The target was a phage tail tube protein from Eubacteriales, or possibly one domain of it. Proteins of this kind stack into the tube through which a phage delivers its genome.

Target sequence: MAKKIAGVDVLLMVEIGGQKVAIGGQKGASLTRTAETIDVTDKTSGGWSESIMGLKSWSIECEGLVTLGDQGLEHLHTCFDNGTLIDAVIKVGGNDGYSYKGKVLLTEFPEEYAQDDAATYSATLQGVSALVRTNNTPVQE

The starting minibinder, 70 residues long, was: SEEERRMEKAEMLITLKKFLEKGIISEKYFEKNLLMVAEIFGEPNATVEEMKAEAEREYRKYEAARRRNQ

Structure prediction before any mutation:
């Protein structure tokens, strides 16, 4: 039973201590995935060339409203200041959907302070590890 | 498995080196994240110099394979 997913059914989260925490104030997120192709029709040196053949680059762009006291957004600030990796999770849909997991590096984190508007943020998250997709199927005992 | 962990490490090192070469991250950021990779993969005593050498070796292998596609 296929159904389309609206943008409001997509949630960007970070894992902190093994717990998934939503990034507060998010208005939208996009995931870009690009496969790199390496020609292996010639001889290879063992399995090494095959092991990186599917090396993928991916990134997440997120934007939203600055939300004071938000644990997820605070984690982004901490990791950006320290230059440390973030465990990112993109949840797509509900229990019948799927999630993407991977480690990212936050490389751009601008905030905008318009005089007559709420403050906004944007975040550019560059994928460092492999991106793994899993189903959101709930655990049932 | 041990081999899957080695491949994961190599992919992360290659990716970080790519970011440095493209100017996406600074050398300071690169070195800090090399040490984080070392910790993630159980090598907390690895030096920056050792990790840079490993990243360079993995990147050269990747570059050589990629050039055959051009």
């Amino acid at each position: 039973m296929a159904k389309k997913i609206a943008g409001v059914d997509v949630l960007l989260m970070v894992e902190i201590g093994g717990q998934k925490v939503a990034i507060g104030g998010q208005k939208g997120a996009s995931l870009t995935r690009t496969a790199e192709t390496i020609d292996v029709t010639d001889k290879t040196s063992g399995g090494w060339s095959e092991s990186i053949m599917g090396l993928k680059s991916w990134s997440i762009e997120c934007e939203g409203l600055v939300t004071l006291g938000d644990q997820g957004l605070e984690h982004l600030h901490t990791c950006f200041d320290n230059g440390t990796l973030i465990d990112a999770v993109i949840k797509v849909g509900g229990n019948d959907g799927y999630s993407y997991k991977g480690k990212v590096l936050l490389t751009e984190f601008p905030e905008e302070y318009a005089q007559d508007d709420a403050a906004t943020y944007s975040a550019t998250l560059q994928g460092v590890s492999a991106l793994v997709r899993t189903n959101n199927t709930p655990v049932q005992e | 498995s041990e081999e899957e962990r080695r491949m994961e490490k190599a992919e992360m090192l290659i990716t970080l080196k790519k970011f440095l070469e493209k100017g996406i991250i600074s050398e300071k950021y690169f070195e800090k994240n090399l040490l984080m990779v070392a910790e993630i993969f159980g090598e907390p005593n690895a030096t920056v110099e050792e990790m840079k050498a490993e990243a360079e070796r993995e990147y050269r292998k990747y570059e050589a394979a990629r050039r055959r596609n051009q």

The site spanned several target strands, with neighboring loops and short helices. All structures and changes in binding described here came from computation, not measurement.

The first design put methionine in place of the binder's Ile40 (helix 2) and arginine in place of Lys61 (helix 3). The starting binder had no reliable pose, so its residues had no assignable contacts. With these mutations, the predicted complex stayed about as strong as before. Met40 rested on target Lys103 and Arg61 on target Trp48, but neither was kept.

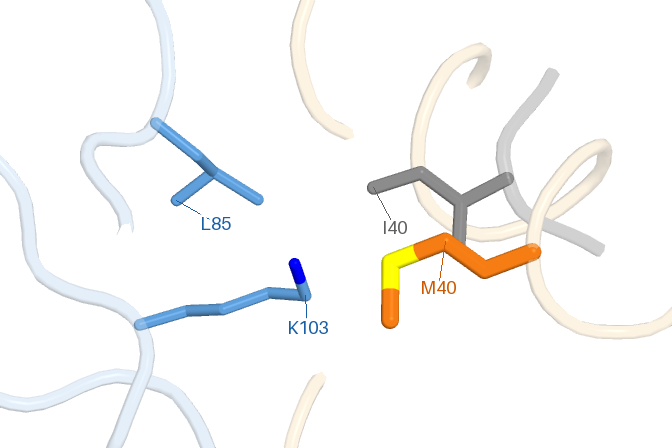
Methionine in place of Ile40 near target Leu85 and Lys103, with the old side chain gray, the new one orange and the target blue. The close-ups each come from a single predicted structure, whose polar contacts are dashed; the discussion ignores those that don't recur across predictions.

Next came threonine in place of Phe19 (helix 1) and phenylalanine in place of Tyr29 (helix 2). This variant was predicted to bind more loosely than the start. Its pose remained uncertain, so contacts offered no explanation.

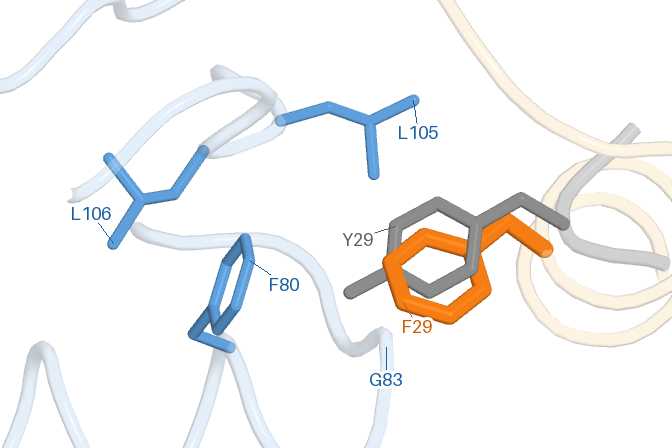
Phenylalanine in place of Tyr29, with target Phe80, Gly83 and Leu106.

Another design had leucine in place of Ile14 (helix 1) and glutamate in place of Lys61. According to the model, the pair decreased binding. No dependable pose emerged, and the reshaped side chain could not be separated from the charge reversal.

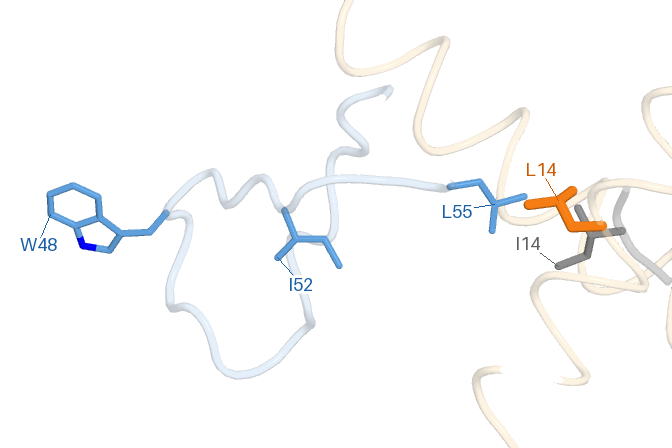
Leucine in place of Ile14, with target Trp48, Ile52 and Leu55.

Carrying phenylalanine in place of Leu16 (helix 1), the starting binder was expected to attach less firmly. The ring may have been too bulky, though the unsettled pose could not confirm this.

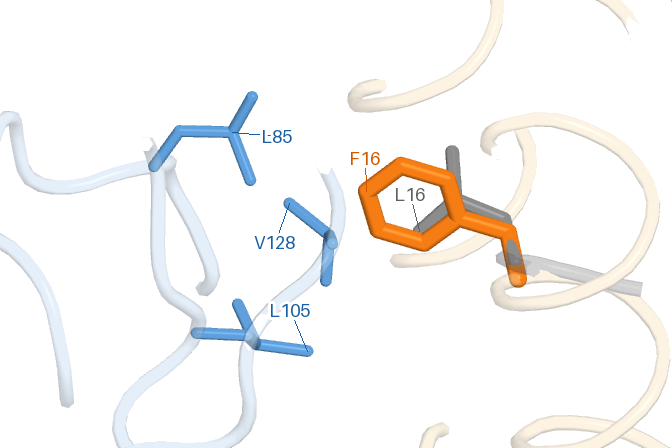
Phenylalanine in place of Leu16, with target Leu85, Leu105 and Val128.

Valine in place of Phe19 weakened predicted binding, again without a trustworthy pose. Valine, like threonine, is short and branched near the backbone, which may have suited this helical position poorly.

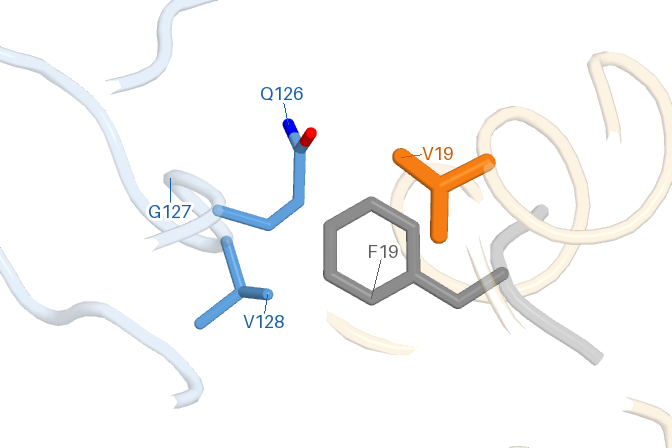
Valine in place of Phe19, with target Gln126, Gly127 and Val128.

With glutamine in place of Lys61, the modelled complex held about as before. Gln61 lay against target Trp48 and hydrogen-bonded to it, to no clear benefit. The start remained the best design so far.

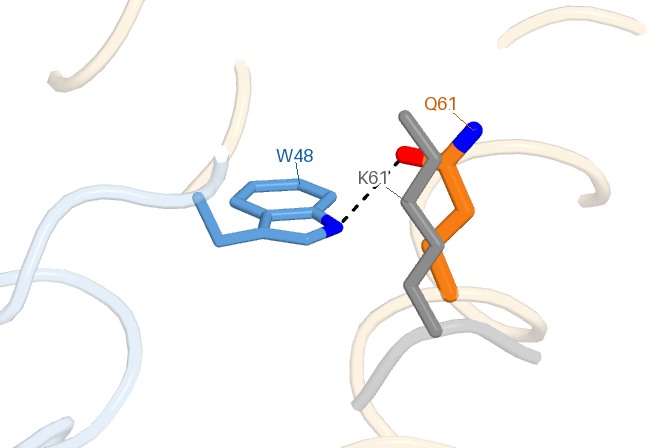
Glutamine in place of Lys61, with target Trp48.

The next design had leucine in place of both Phe19 and Ile24, a loop residue. It was predicted to bind more tightly and became the best design so far. The pose was now defined, with Leu19 against target Gln126 and Leu24 grazing Thr107. Leucine favors helices and reaches farther than valine, which may have helped at 19, but neither mutation was tested alone.

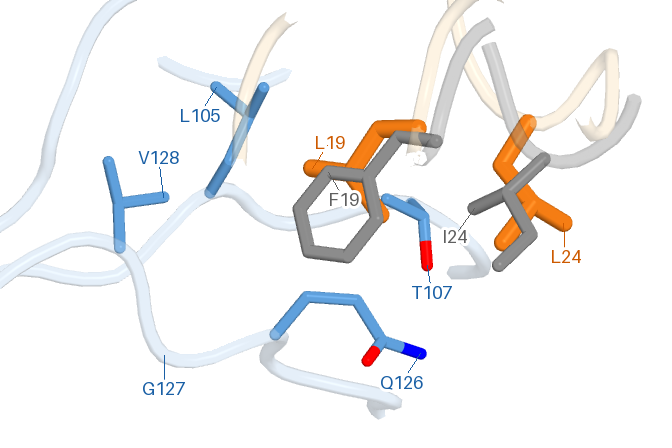
Leucines in place of Phe19 and Ile24, with target Thr107, Gln126 and Val128.

Tryptophan then went in place of Tyr29, which had touched target Gly83 and hydrogen-bonded to the backbone of Phe80. According to the model, binding increased greatly, and the mutation was carried forward. Trp29 covered target Phe80, Gly83 and Leu106. Its broader ring probably buried enough hydrophobic surface to outweigh losing both that hydrogen bond and a salt bridge from binder Arg68 to target Asp42.

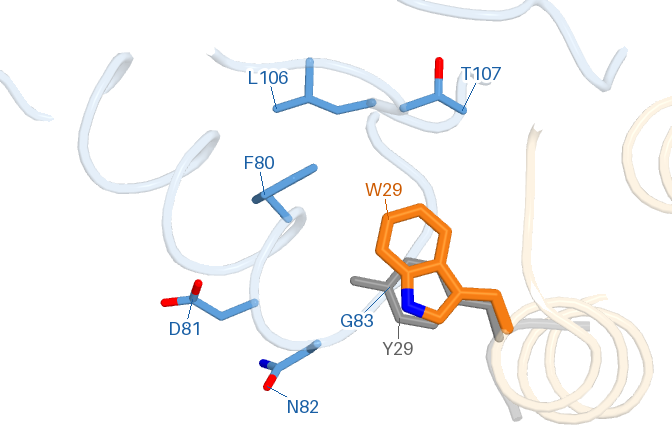
Tryptophan in place of Tyr29, with target Phe80, Gly83 and Leu106.

Serine was tried in place of Met7 (helix 1), which had leaned on target Trp48 and Ser51. Carrying it, the binder was expected to attach far less firmly. Ser7 made no lasting contact, and binder Lys61 left Trp48, although Asn33 gained a contact with target Leu85. Serine was probably too short and polar to cover this patch.

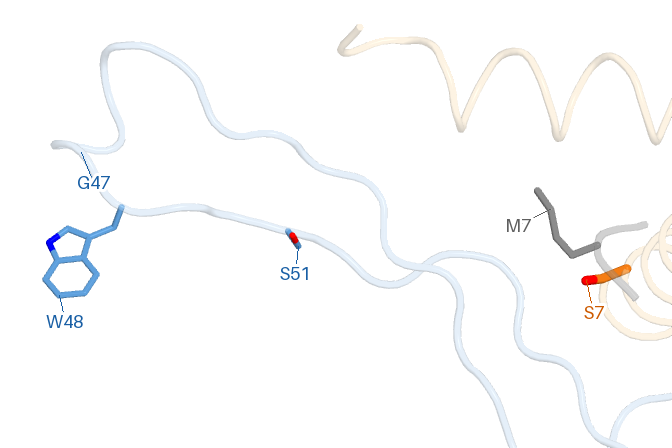
Serine in place of Met7, with target Trp48 and Ser51.

Lysine in place of Ile40, which had rested against target Lys103, sharply weakened predicted binding. The pose became unreliable. Isoleucine and methionine could both lie along the hydrocarbon stem of Lys103, whereas a second positive charge was probably repelled.

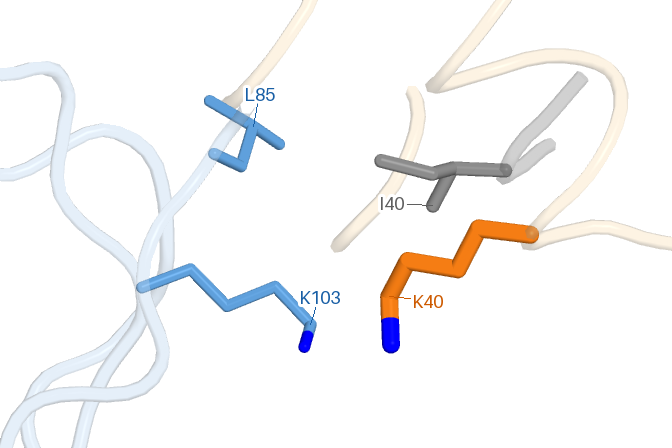
Lysine in place of Ile40, with target Leu85 and Lys103.

The next design had tyrosine in place of Glu11 (helix 1), which had touched target Leu55, and methionine in place of Lys61, which had touched Trp48. Owing to the pair, the modelled complex strengthened, and this became the best design so far. Tyr11 spread over target Leu55, Val128, Ser129 and Ala130 and hydrogen-bonded to the backbone of Lys56. Met61 stayed on Trp48, while binder Met36 lost target Thr84. The added contacts pointed to the tyrosine ring as the likelier cause, though it was not isolated.

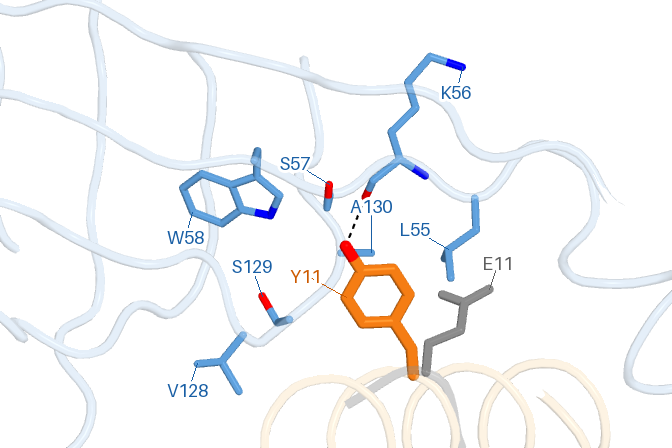
Tyrosine in place of Glu11, with target Leu55, Lys56 and Val128 to Ala130.

Glutamate then went in place of Met7, which now touched target Ser51, and histidine in place of Asn33 (helix 2), which met target Leu105 and hydrogen-bonded to the backbone of Gly83. This variant was predicted to bind far more loosely, and no reliable pose remained. Either a charge at 7 or a ring disturbing the hydrogen bond at 33 could have been responsible.

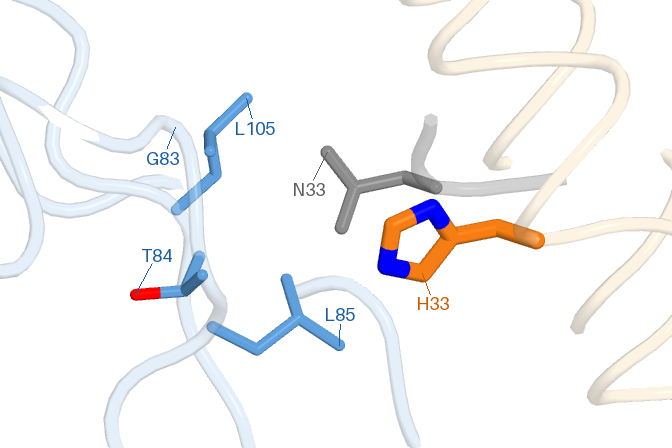
Histidine in place of Asn33, with target Gly83, Leu85 and Leu105.

Another design had glutamine in place of Lys18 (helix 1), which formed a salt bridge with target Glu36, and glutamate in place of Trp29, the ring over Phe80, Gly83 and Leu106. According to the model, binding decreased. Gln18 held no steady contact and Glu29 only brushed Gly83, so the lost charge pair and the lost hydrophobic cover may both have mattered.

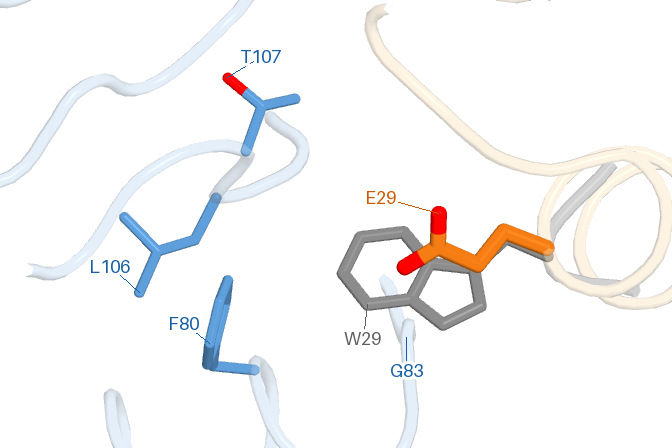
Glutamate in place of Trp29, with target Phe80, Gly83 and Leu106.

Proline was tried in place of Leu16, which lay against target Val128, along with lysine in place of Arg68 (helix 3), which had regained its salt bridge to Asp42. Carrying both, the binder was expected to attach much less firmly. The pose was no longer dependable. Proline likely disrupted helix 1, while lysine kept the charge, but their effects were not separated.

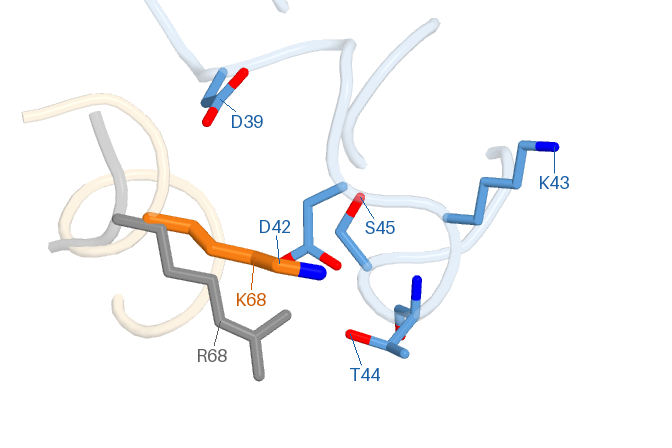
Lysine in place of Arg68, laid onto the earlier design's pose, with target Asp39 and Asp42.

Next came isoleucine in place of Leu24, which grazed target Thr107 and Gln126, and arginine in place of Trp29, on its hydrophobic patch. These mutations weakened predicted binding. Ile24 settled on Thr107, and Arg29 hydrogen-bonded to the backbones of Gly83 and Leu106 while touching Gly83 and Leu105. Binder Lys32 and Met36 also reached target Thr84. These gains apparently could not replace a ring on Phe80.

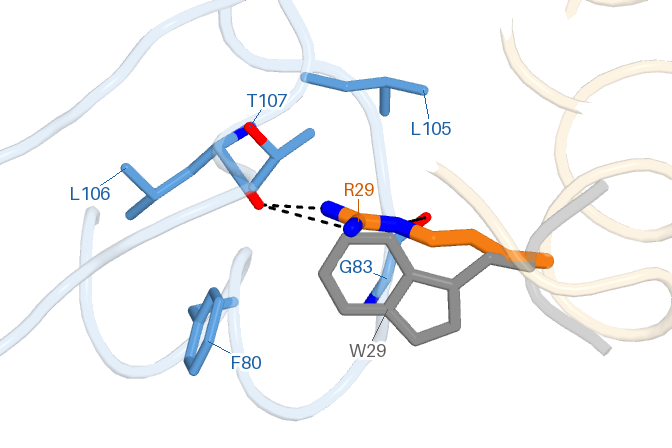
Arginine in place of Trp29, with target Phe80, Gly83, Leu105 and Leu106.

Asparagine went in place of Lys32 (helix 2), which hydrogen-bonded to the backbone of target Asn82. Threonine went in place of Asn69 (helix 3), which lay along target Thr37 to Asp39 and hydrogen-bonded to their backbone. The modelled complex stayed about as strong, and the pair was not kept. Asn32 made no steady contact and Thr69 only skimmed the loop, while binder Arg68 gained Asp39. The lost bonds may have added little because water can form them too.

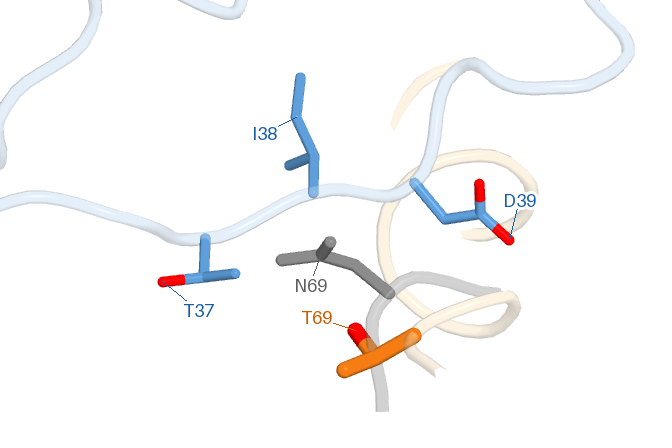
Threonine in place of Asn69, with target Thr37, Ile38 and Asp39.

Another design restored isoleucine in place of Leu24, beside target Thr107 and Gln126, and lysine in place of Met61, on Trp48. It was predicted to bind about as before and was not adopted. Ile24 sat closer against both neighbors, Lys61 kept Trp48, and binder Tyr62 gained packing against target Glu36. This suggested, without proving it, that Leu19 and Tyr11 had driven the earlier paired gains.

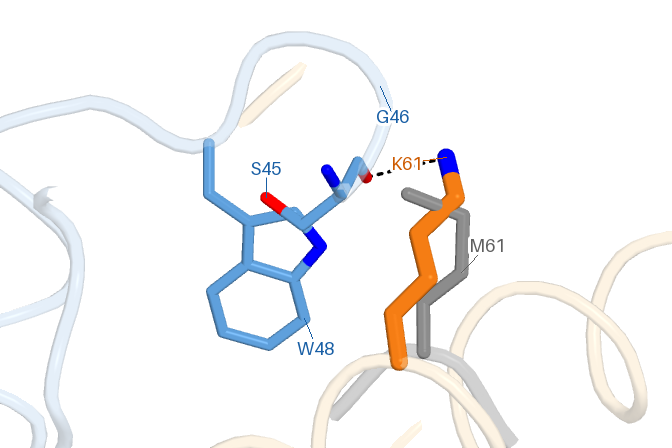
Lysine in place of Met61, with target Ser45, Gly46 and Trp48.

The best design overall carried Tyr11, Leu19, Leu24, Trp29 and Met61. It had a confidently modelled interface and was predicted to bind far better than the start.

Final sequence: SEEERRMEKAYMLITLKKLLEKGLISEKWFEKNLLMVAEIFGEPNATVEEMKAEAEREYRMYEAARRRNQ

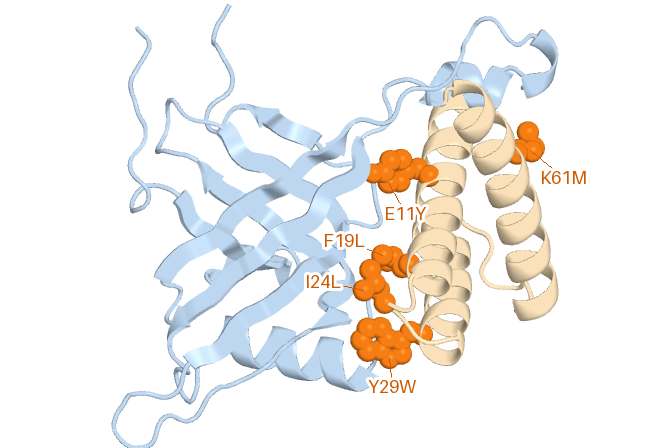
The final complex, with the target pale blue, the binder pale orange and side chains differing from the start as orange spheres.

For this target, the predictions favored broad hydrophobic cover. The clearest preference was tryptophan at binder position 29, over target Phe80, Gly83 and Leu106. They also favored methionine at 7 near target Ser51, an uncharged hydrophobic residue at 40 against Lys103, and leucine at 16 on Val128. Paired mutations supported tyrosine at 11, between target Leu55 and Val128, and leucine at 19, on Gln126. More tentatively, Lys18, Asn33 and Arg68 seemed worth keeping for their polar contacts, while positions 24, 32, 61 and 69 tolerated some change. The predictions disfavored serine at 7, phenylalanine at 16, valine at 19 and lysine at 40. On paired evidence, they also argued against proline at 16 and a charge at 7 or 29.